# Fitting a minibinder to a DUF1934 protein

A surface built mostly from β-strands poses an awkward chemical problem. Greasy side chains lie beside charged ones, so a binder has to cover the former without stranding the latter away from water. That is the situation on our target, a DUF1934 domain-containing protein from Salinicoccus.

Target sequence: MNNIRAEYQVDQTVKMNDETKRYSQSVDVEVIERNDIYMRYVEQLDEHALDVILRVGDGFVKIQRRGVINMNFHFVEGEMTDTFYESPAGKHHLRIRTKSLEIGEQAIEIHYEVHDSGDKLGDYHYKIRKVG

The starting minibinder, 88 residues long: MNEEEKAKFLFKQILKKFEERNLKKYKSMSFSEIIDEDFDGDEDDFDDYDFDDLAEEDGYPVTEEIAELLPERFKEFPRKFPLLLPLN

Co-folded model of the target and the binder:
């Protein structure tokens, strides 16, 4: 079993209501390879830290985010999946449409939509790329 | 302290307590231990993870008075910023 740490760049984009917001950060990722590949890093969100774990399998990516919010994502290209997002204000049911899912040796790139009760909220882009 | 300052203070305490509860399990565990406990090595139990059970037991403000002190962005948070959350 491989257990390595490496630097990655995480880039995220949200396009909603004719506005575009971009977030970028360099993260130290712990990688464990078993039947699937697991990646763990800390996402900094203002003064808060989120514990993020990816499970990268054959044709899918699952992302677990824990901290000031809890949320799980299940990405499978071309599919709509359910998720629950939790904050101090409550637990909310959302649906995620994966528009594209690219799993490469050095990068994972996901384009997706978030839906609430049939309404599309926006277009989202997530990319995590190994530096160097 | 005026009402706005009191509300900000209470909100920060709610966030801190919520964050601490959500991370308590993982503060003393290695990544390998988390995988073994939550992801069951050879089986895909991500869909069977008890987020719903955990959220039902732990996830809400305790009163309507406290809920009214939460910033509006937290009330709309799941609809606007599911992976990207600006908290300020």

Every structure and outcome here is a computational prediction, with nothing measured at the bench. In each round, a script makes one or more mutations in the best design so far, and they carry forward only if the result ranks higher.

## Round 1: E19L/D45F/F51V

Is E19L/D45F/F51V something I'd regret ordering? Probably: predicted binding gets far worse, and the starting design stays.

Originally, binder E19 rests against target G67 and V68, binder F51 lies on target R66 and N72, and binder D45 has no steady partner. The mutant cannot be placed reliably on the target, so there are no new contacts to show which mutation does the damage.

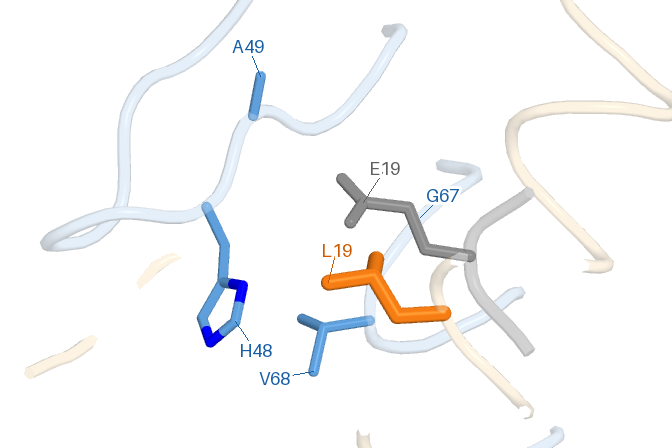
E19L near target H48, A49, G67 and V68, with the old side chain in gray, the new one in orange and target residues in blue. In every panel, a dashed line is a polar contact in that particular model; some don't hold up in repeat predictions, and the text doesn't count them.

## Round 2: F31L/D50T/L87F

Does F31L/D50T/L87F enhance binding? Yes, predicted binding improves, and all three mutations carry forward.

In the binder's second helix, L31 keeps the phenylalanine's contacts with target E30, I32, Y38, R40 and I53, giving up M39. In the loops, binder T50 grazes target P88 where the aspartate had no stable contact, and position 87 leaves target D46 and H48 for M16. The whole pose also shifts, bringing binder E19 against target H48 and breaking the salt bridges of binder D44. No single mutation can take the credit.

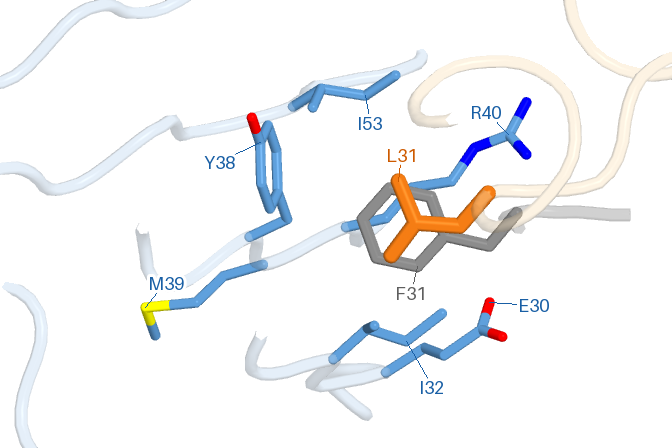
F31L among target E30, I32, Y38, M39, R40 and I53.

## Round 3: L84K

Would L84K compromise the binder's hold? Unlikely: the modelled hold stays about the same, and leucine remains.

L84, in the binder's tail, lies against target L45 and I69, whereas lysine only brushes target E19. Meanwhile, binder F81 picks up target I69 and M71, so a rearranging tail may make up for the lost nonpolar contact.

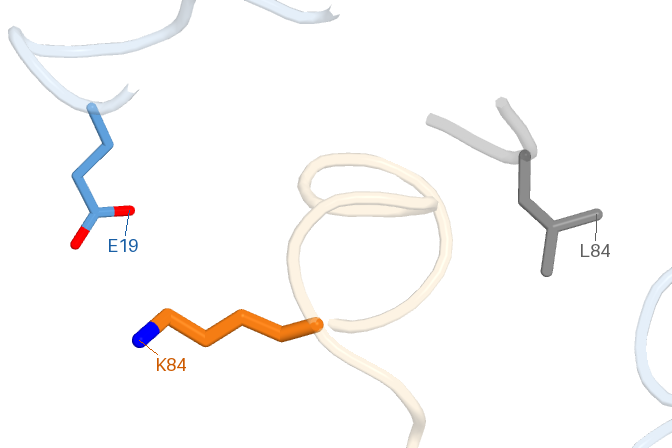
L84K near target E19, with the old binder laid onto the new pose.

## Round 4: L83N

Could L83N give a tighter hold? No, the predicted hold is similar, so the mutation is left behind.

At the end of the binder's fourth helix, L83 touches target Q12 and makes a backbone hydrogen bond to target R65. Asparagine sits against target Y23 instead, while binder D44 gains a salt bridge to target K91. It looks like an even trade.

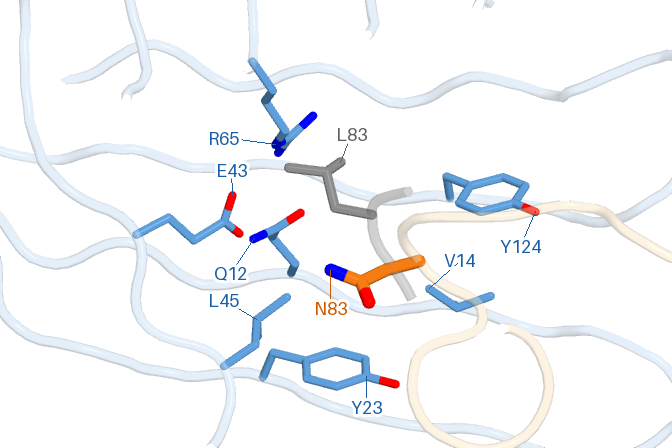
L83N with target Q12, V14, Y23 and R65 nearby.

## Round 5: D40W/P78A

After D40W/P78A, how well does the binder bind? Better than before, according to the prediction, and this becomes the best design so far.

Binder loop residue D40 gives up a salt bridge and a backbone hydrogen bond to target K62. The tryptophan spreads across target Y38, I53, L54, R55 and Q64, taking over ground from binder F39. Its broad ring plausibly suits this mix of hydrophobic groups and long polar side chains. In the fourth helix, P78A loses contact with target Y85, but removing a proline also frees the backbone, so either mutation could contribute.

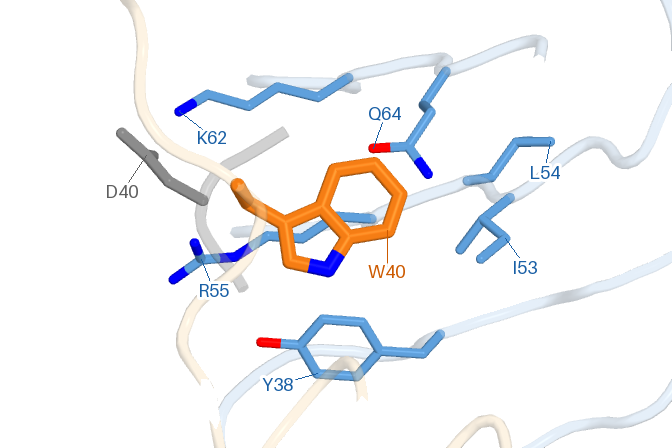
D40W beside target Y38, I53, R55, K62 and Q64.

## Round 6: F18Y

Would I regret ordering F18Y? Not really: computed binding is essentially unchanged, and phenylalanine stays.

F18, in the binder's first helix, nestles against target V68, E86, S87 and P88. Tyrosine occupies the same place and adds hydrogen bonds to target E86. Those bonds may only repay the cost of pulling polar groups out of water.

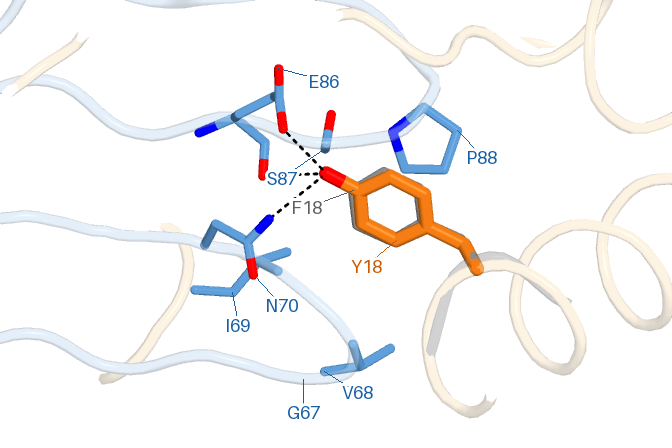
F18Y beside target V68, E86, S87 and P88.

## Round 7: L84E/F87R

Is binding enhanced by L84E/F87R? No, it is predicted to diminish, and the pair is dropped.

Binder position 84 exchanges target L45, L50 and I69 for V14, while position 87 loses target H92 and finds no steady replacement. Charging both hydrophobic tail positions may cost too much packing. Since lysine was tolerated at 84 in an earlier design, though, losing that leucine is not a sufficient explanation.

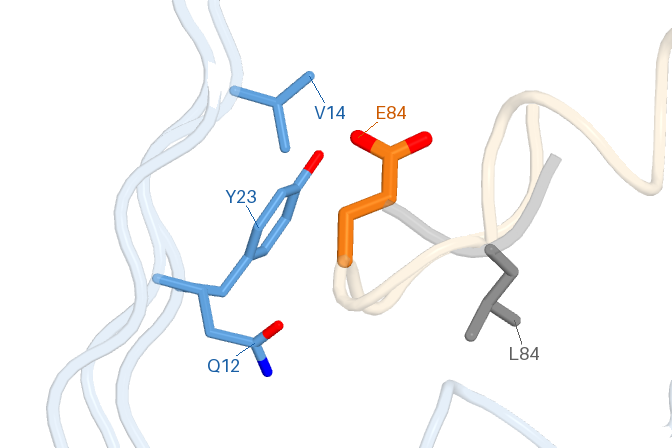
L84E near target Q12, V14 and Y23, with the old binder superimposed on the new pose.

## Round 8: S30E

Is S30E likely to loosen the binder's grip? No, the expected grip is much the same, and serine is retained.

This loop serine, just before the binder's second helix, only skims target R40. The new glutamate comes near the target's own E30. Like charges repel, but water may screen this pair enough to make it harmless.

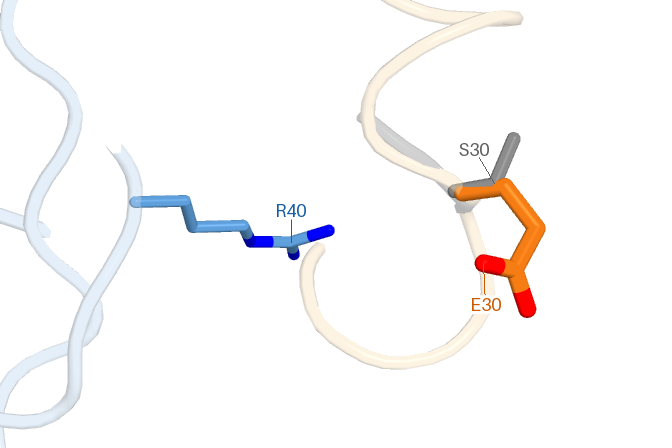
S30E next to target R40.

## Round 9: L31Y/L84V

Could L31Y/L84V tighten the hold? No, the prediction is a looser hold, so both leucines stay.

Binder Y31 hydrogen-bonds to target E30 and reaches target N3, but abandons the leucine's contacts with target Y38, R40 and I53. The shorter binder V84 loses target L45 and L50 and scarcely reaches I69 and Y85. Lost packing at either position could outweigh the new bond.

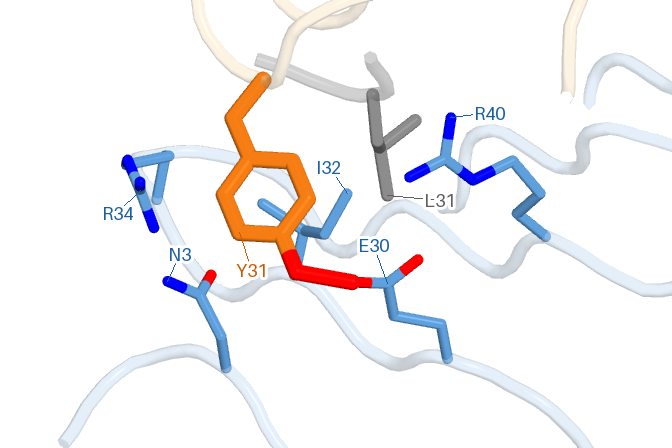
L31Y near target N3, E30, I32 and R40, with the old binder overlaid on the new pose.

## Round 10: I34Y

How well does the binder bind with I34Y? About as well as before in the model, so the best design so far is unchanged.

I34, in the binder's second helix, leans on target I53. Tyrosine preserves that contact and adds a hydrogen bond to target Q64. There seems to be room for a ring, but little reward for it.

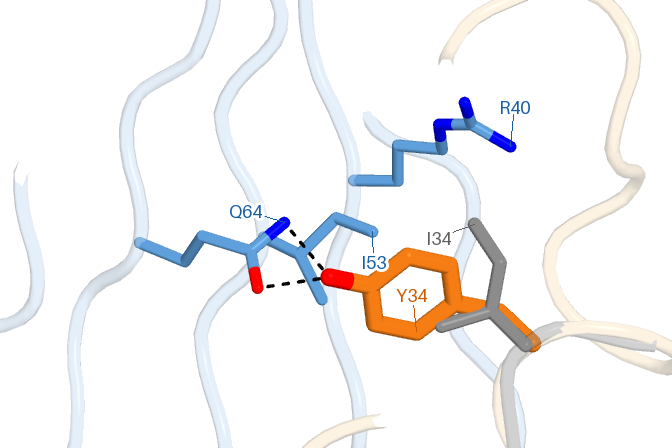
I34Y alongside target R40, I53 and Q64.

## Round 11: I34D/I35V/E43Y

Would ordering I34D/I35V/E43Y be cause for regret? Probably: binding is predicted to be far worse, and none of these mutations is kept.

Binder D34 loses target I53, and binder V35 holds on to target Y38 but loses I32. In the following loop, Y43 turns a glancing contact with target N72 into packing and a backbone hydrogen bond. Stripping hydrophobic surface from the second helix is a plausible cause, though the three effects cannot be separated.

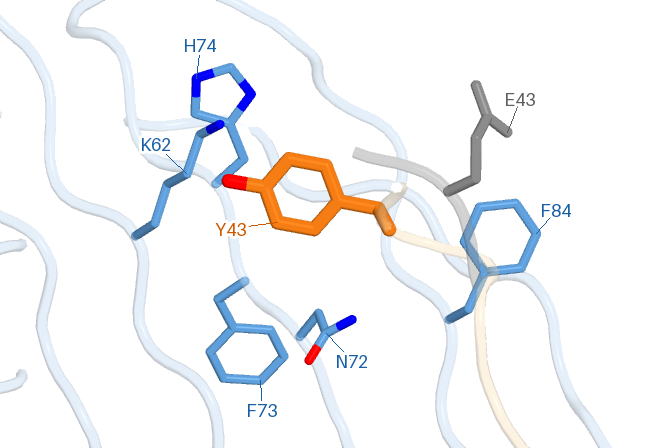
E43Y near target K62, N72 and F84.

## Round 12: F51L

Does the F51L variant bind more strongly? No, modelled binding weakens, and phenylalanine stays.

F51, in the binder's third helix, now covers target P88 and A89, and its backbone hydrogen-bonds to that of P88. Leucine makes no lasting contact, and binder F46 also loses target N72 and Y85. Hydrophobicity alone appears insufficient here, perhaps because the ring's reach and flat face help seat this segment.

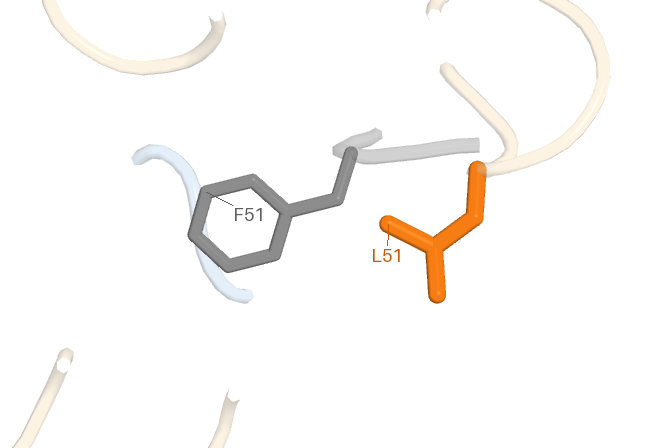
F51L with the old binder laid onto the new pose and no target residue close enough to draw.

## Round 13: E19K/N22V

Would E19K/N22V compromise the hold? Yes, that is the prediction, and the pair is discarded.

In the binder's first helix, E19 hydrogen-bonds to target H48 and the A49 backbone, while binder N22 bonds to target N70 and the G67 backbone. All these bonds vanish, leaving lysine against target G67 and valine against target R66 and N70. The charge reversal, the lost bonds or both may be responsible.

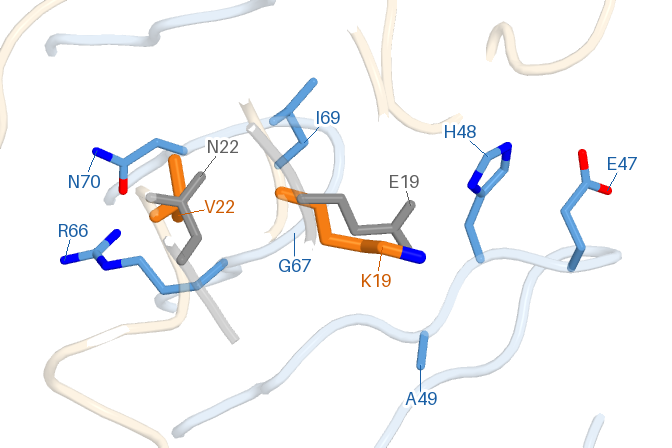
E19K/N22V near target H48, A49, R66, G67 and N70.

## Round 14: I35W

Might I35W give a firmer grip? No, the computed grip is looser, and isoleucine remains.

Binder I35 fits against target I32 and Y38. Tryptophan keeps both and adds target M1 and R34, but binder L31, one helical turn away, loses target E30, Y38 and R40. The bulky ring seems to make its contacts at its neighbor's expense.

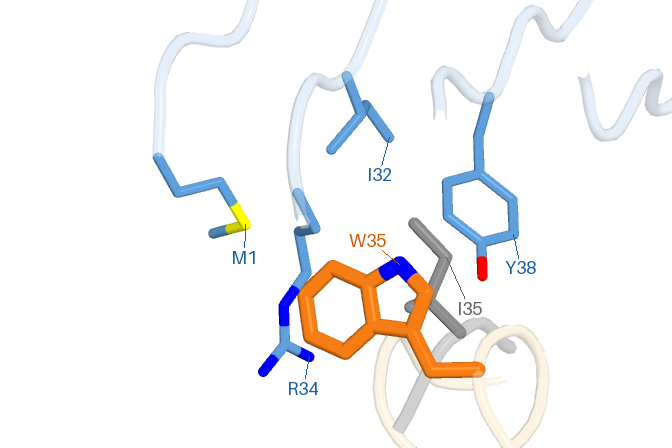
I35W among target M1, I32, R34 and Y38.

## Round 15: F18L/D47E/F74L

After F18L/D47E/F74L, how well does the design bind? Less well, the model suggests, so it is set aside.

Binder L18 retains only target P88, losing V68, E86 and S87. Binder position 47 grazes target E86 either way, and position 74 moves from target S87 to P88 while keeping A89. Losing the ring at 18 is a reasonable suspect, consistent with tyrosine being tolerated, but this round does not isolate it.

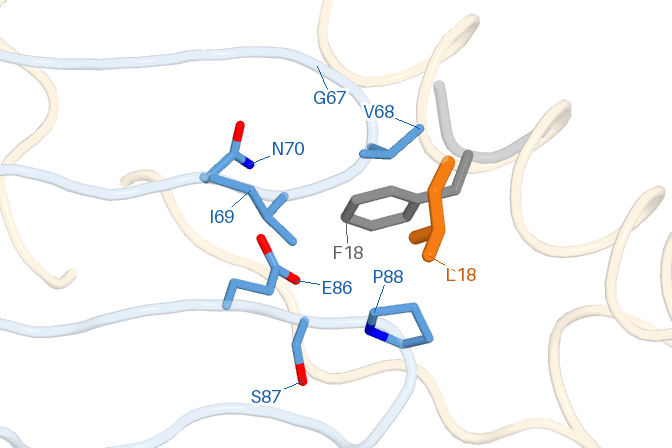
F18L beside target V68, E86, S87 and P88.

## Round 16: P82V

Is P82V an order I'd regret? No, it improves predicted binding and carries forward.

In the binder's fourth helix, P82 touches target K21 and makes a backbone hydrogen bond to target Y124. Valine settles on target M71 and Y85 instead. Other parts of the helix engage too: binder F74 meets target P88, K75 meets target H92, and F77 meets target I69. Without proline's backbone constraint, the helix may lie better along this largely hydrophobic patch.

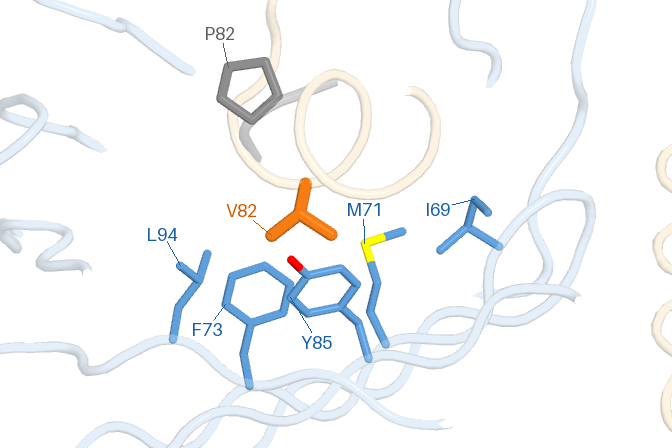
P82V near target I69, M71, F73 and Y85, with the old binder superimposed on the new pose.

## Round 17: N22T

Is binding enhanced by N22T? No, the prediction is essentially unaltered, and asparagine stays.

Threonine loses the hydrogen bonds to target G67 and N70 but rests against target R66 and G67. Those bonds therefore seem dispensable. That casts some suspicion on E19K in round 13, although threonine is more polar than the valine tried there.

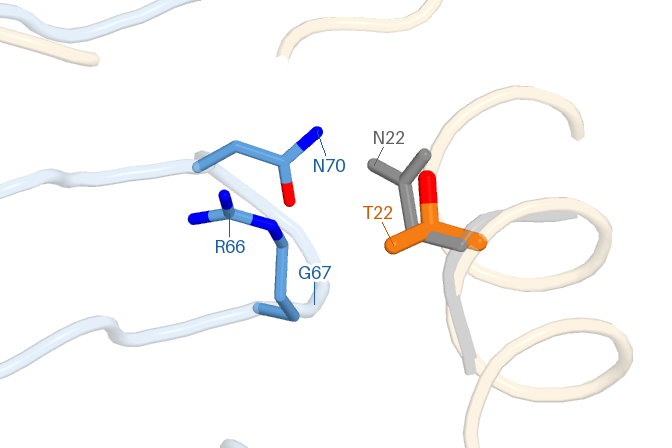
N22T next to target R66, G67 and N70.

## Round 18: F39M

Would F39M weaken the hold? Unlikely: the modelled hold stays the same, and the mutation is not adopted.

In the best design so far, binder loop residue F39 has no steady target contact, and methionine merely brushes target Q64. With binder W40 covering the old patch, position 39 apparently has little left to do.

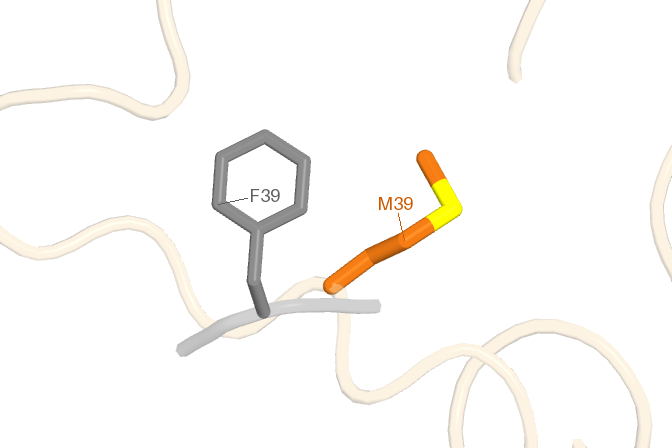
F39M, with no target residue near enough to be shown.

## What this target wants from a binder

The best design overall carries F31L/D40W/D50T/P78A/P82V/L87F. It ranks far above the start, with a confidently predicted interface.

Final sequence: MNEEEKAKFLFKQILKKFEERNLKKYKSMSLSEIIDEDFWGDEDDFDDYTFDDLAEEDGYPVTEEIAELLPERFKEFARKFVLLLPFN

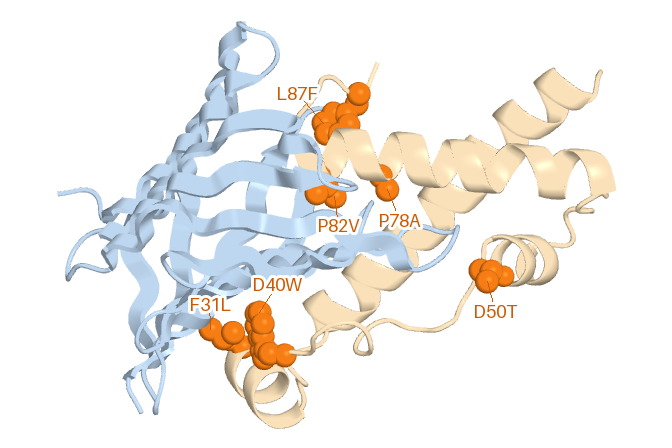
The final complex, with the target in pale blue, the binder in pale orange and side chains that differ from the start as orange spheres.

The predictions favor aromatic rings against the target loop around P88. Binder position 51 does better with phenylalanine than leucine, and position 18 accepts phenylalanine or tyrosine. Along the first helix, glutamate at 19 is the safer partner for target H48, while 22 can be asparagine or threonine.

On the target strands bearing I32, Y38 and I53, they favor hydrophobic side chains of fitting size: leucine at binder 31, isoleucine or tyrosine at 34, isoleucine at 35 and tryptophan at 40. The evidence for L31 and W40 is less direct, since both arrived with other mutations.

Around target I69, M71 and Y85, they favor a nonpolar helix face, formed by binder F77, A78, F81 and V82. Valine in place of proline at 82 is the only gain traced to a single mutation. Binder positions 83 and 84 each tolerated a polar replacement, though before the helix settled into its final position.

The changes to avoid are tryptophan at binder 35 and leucine at 51, along with combinations that strip hydrophobic surface from 34 and 35 or charge both 84 and 87. Extra hydrogen bonds from tyrosine at 18 or 34 bring no predicted benefit, which suggests that well-fitted packing matters more on this surface.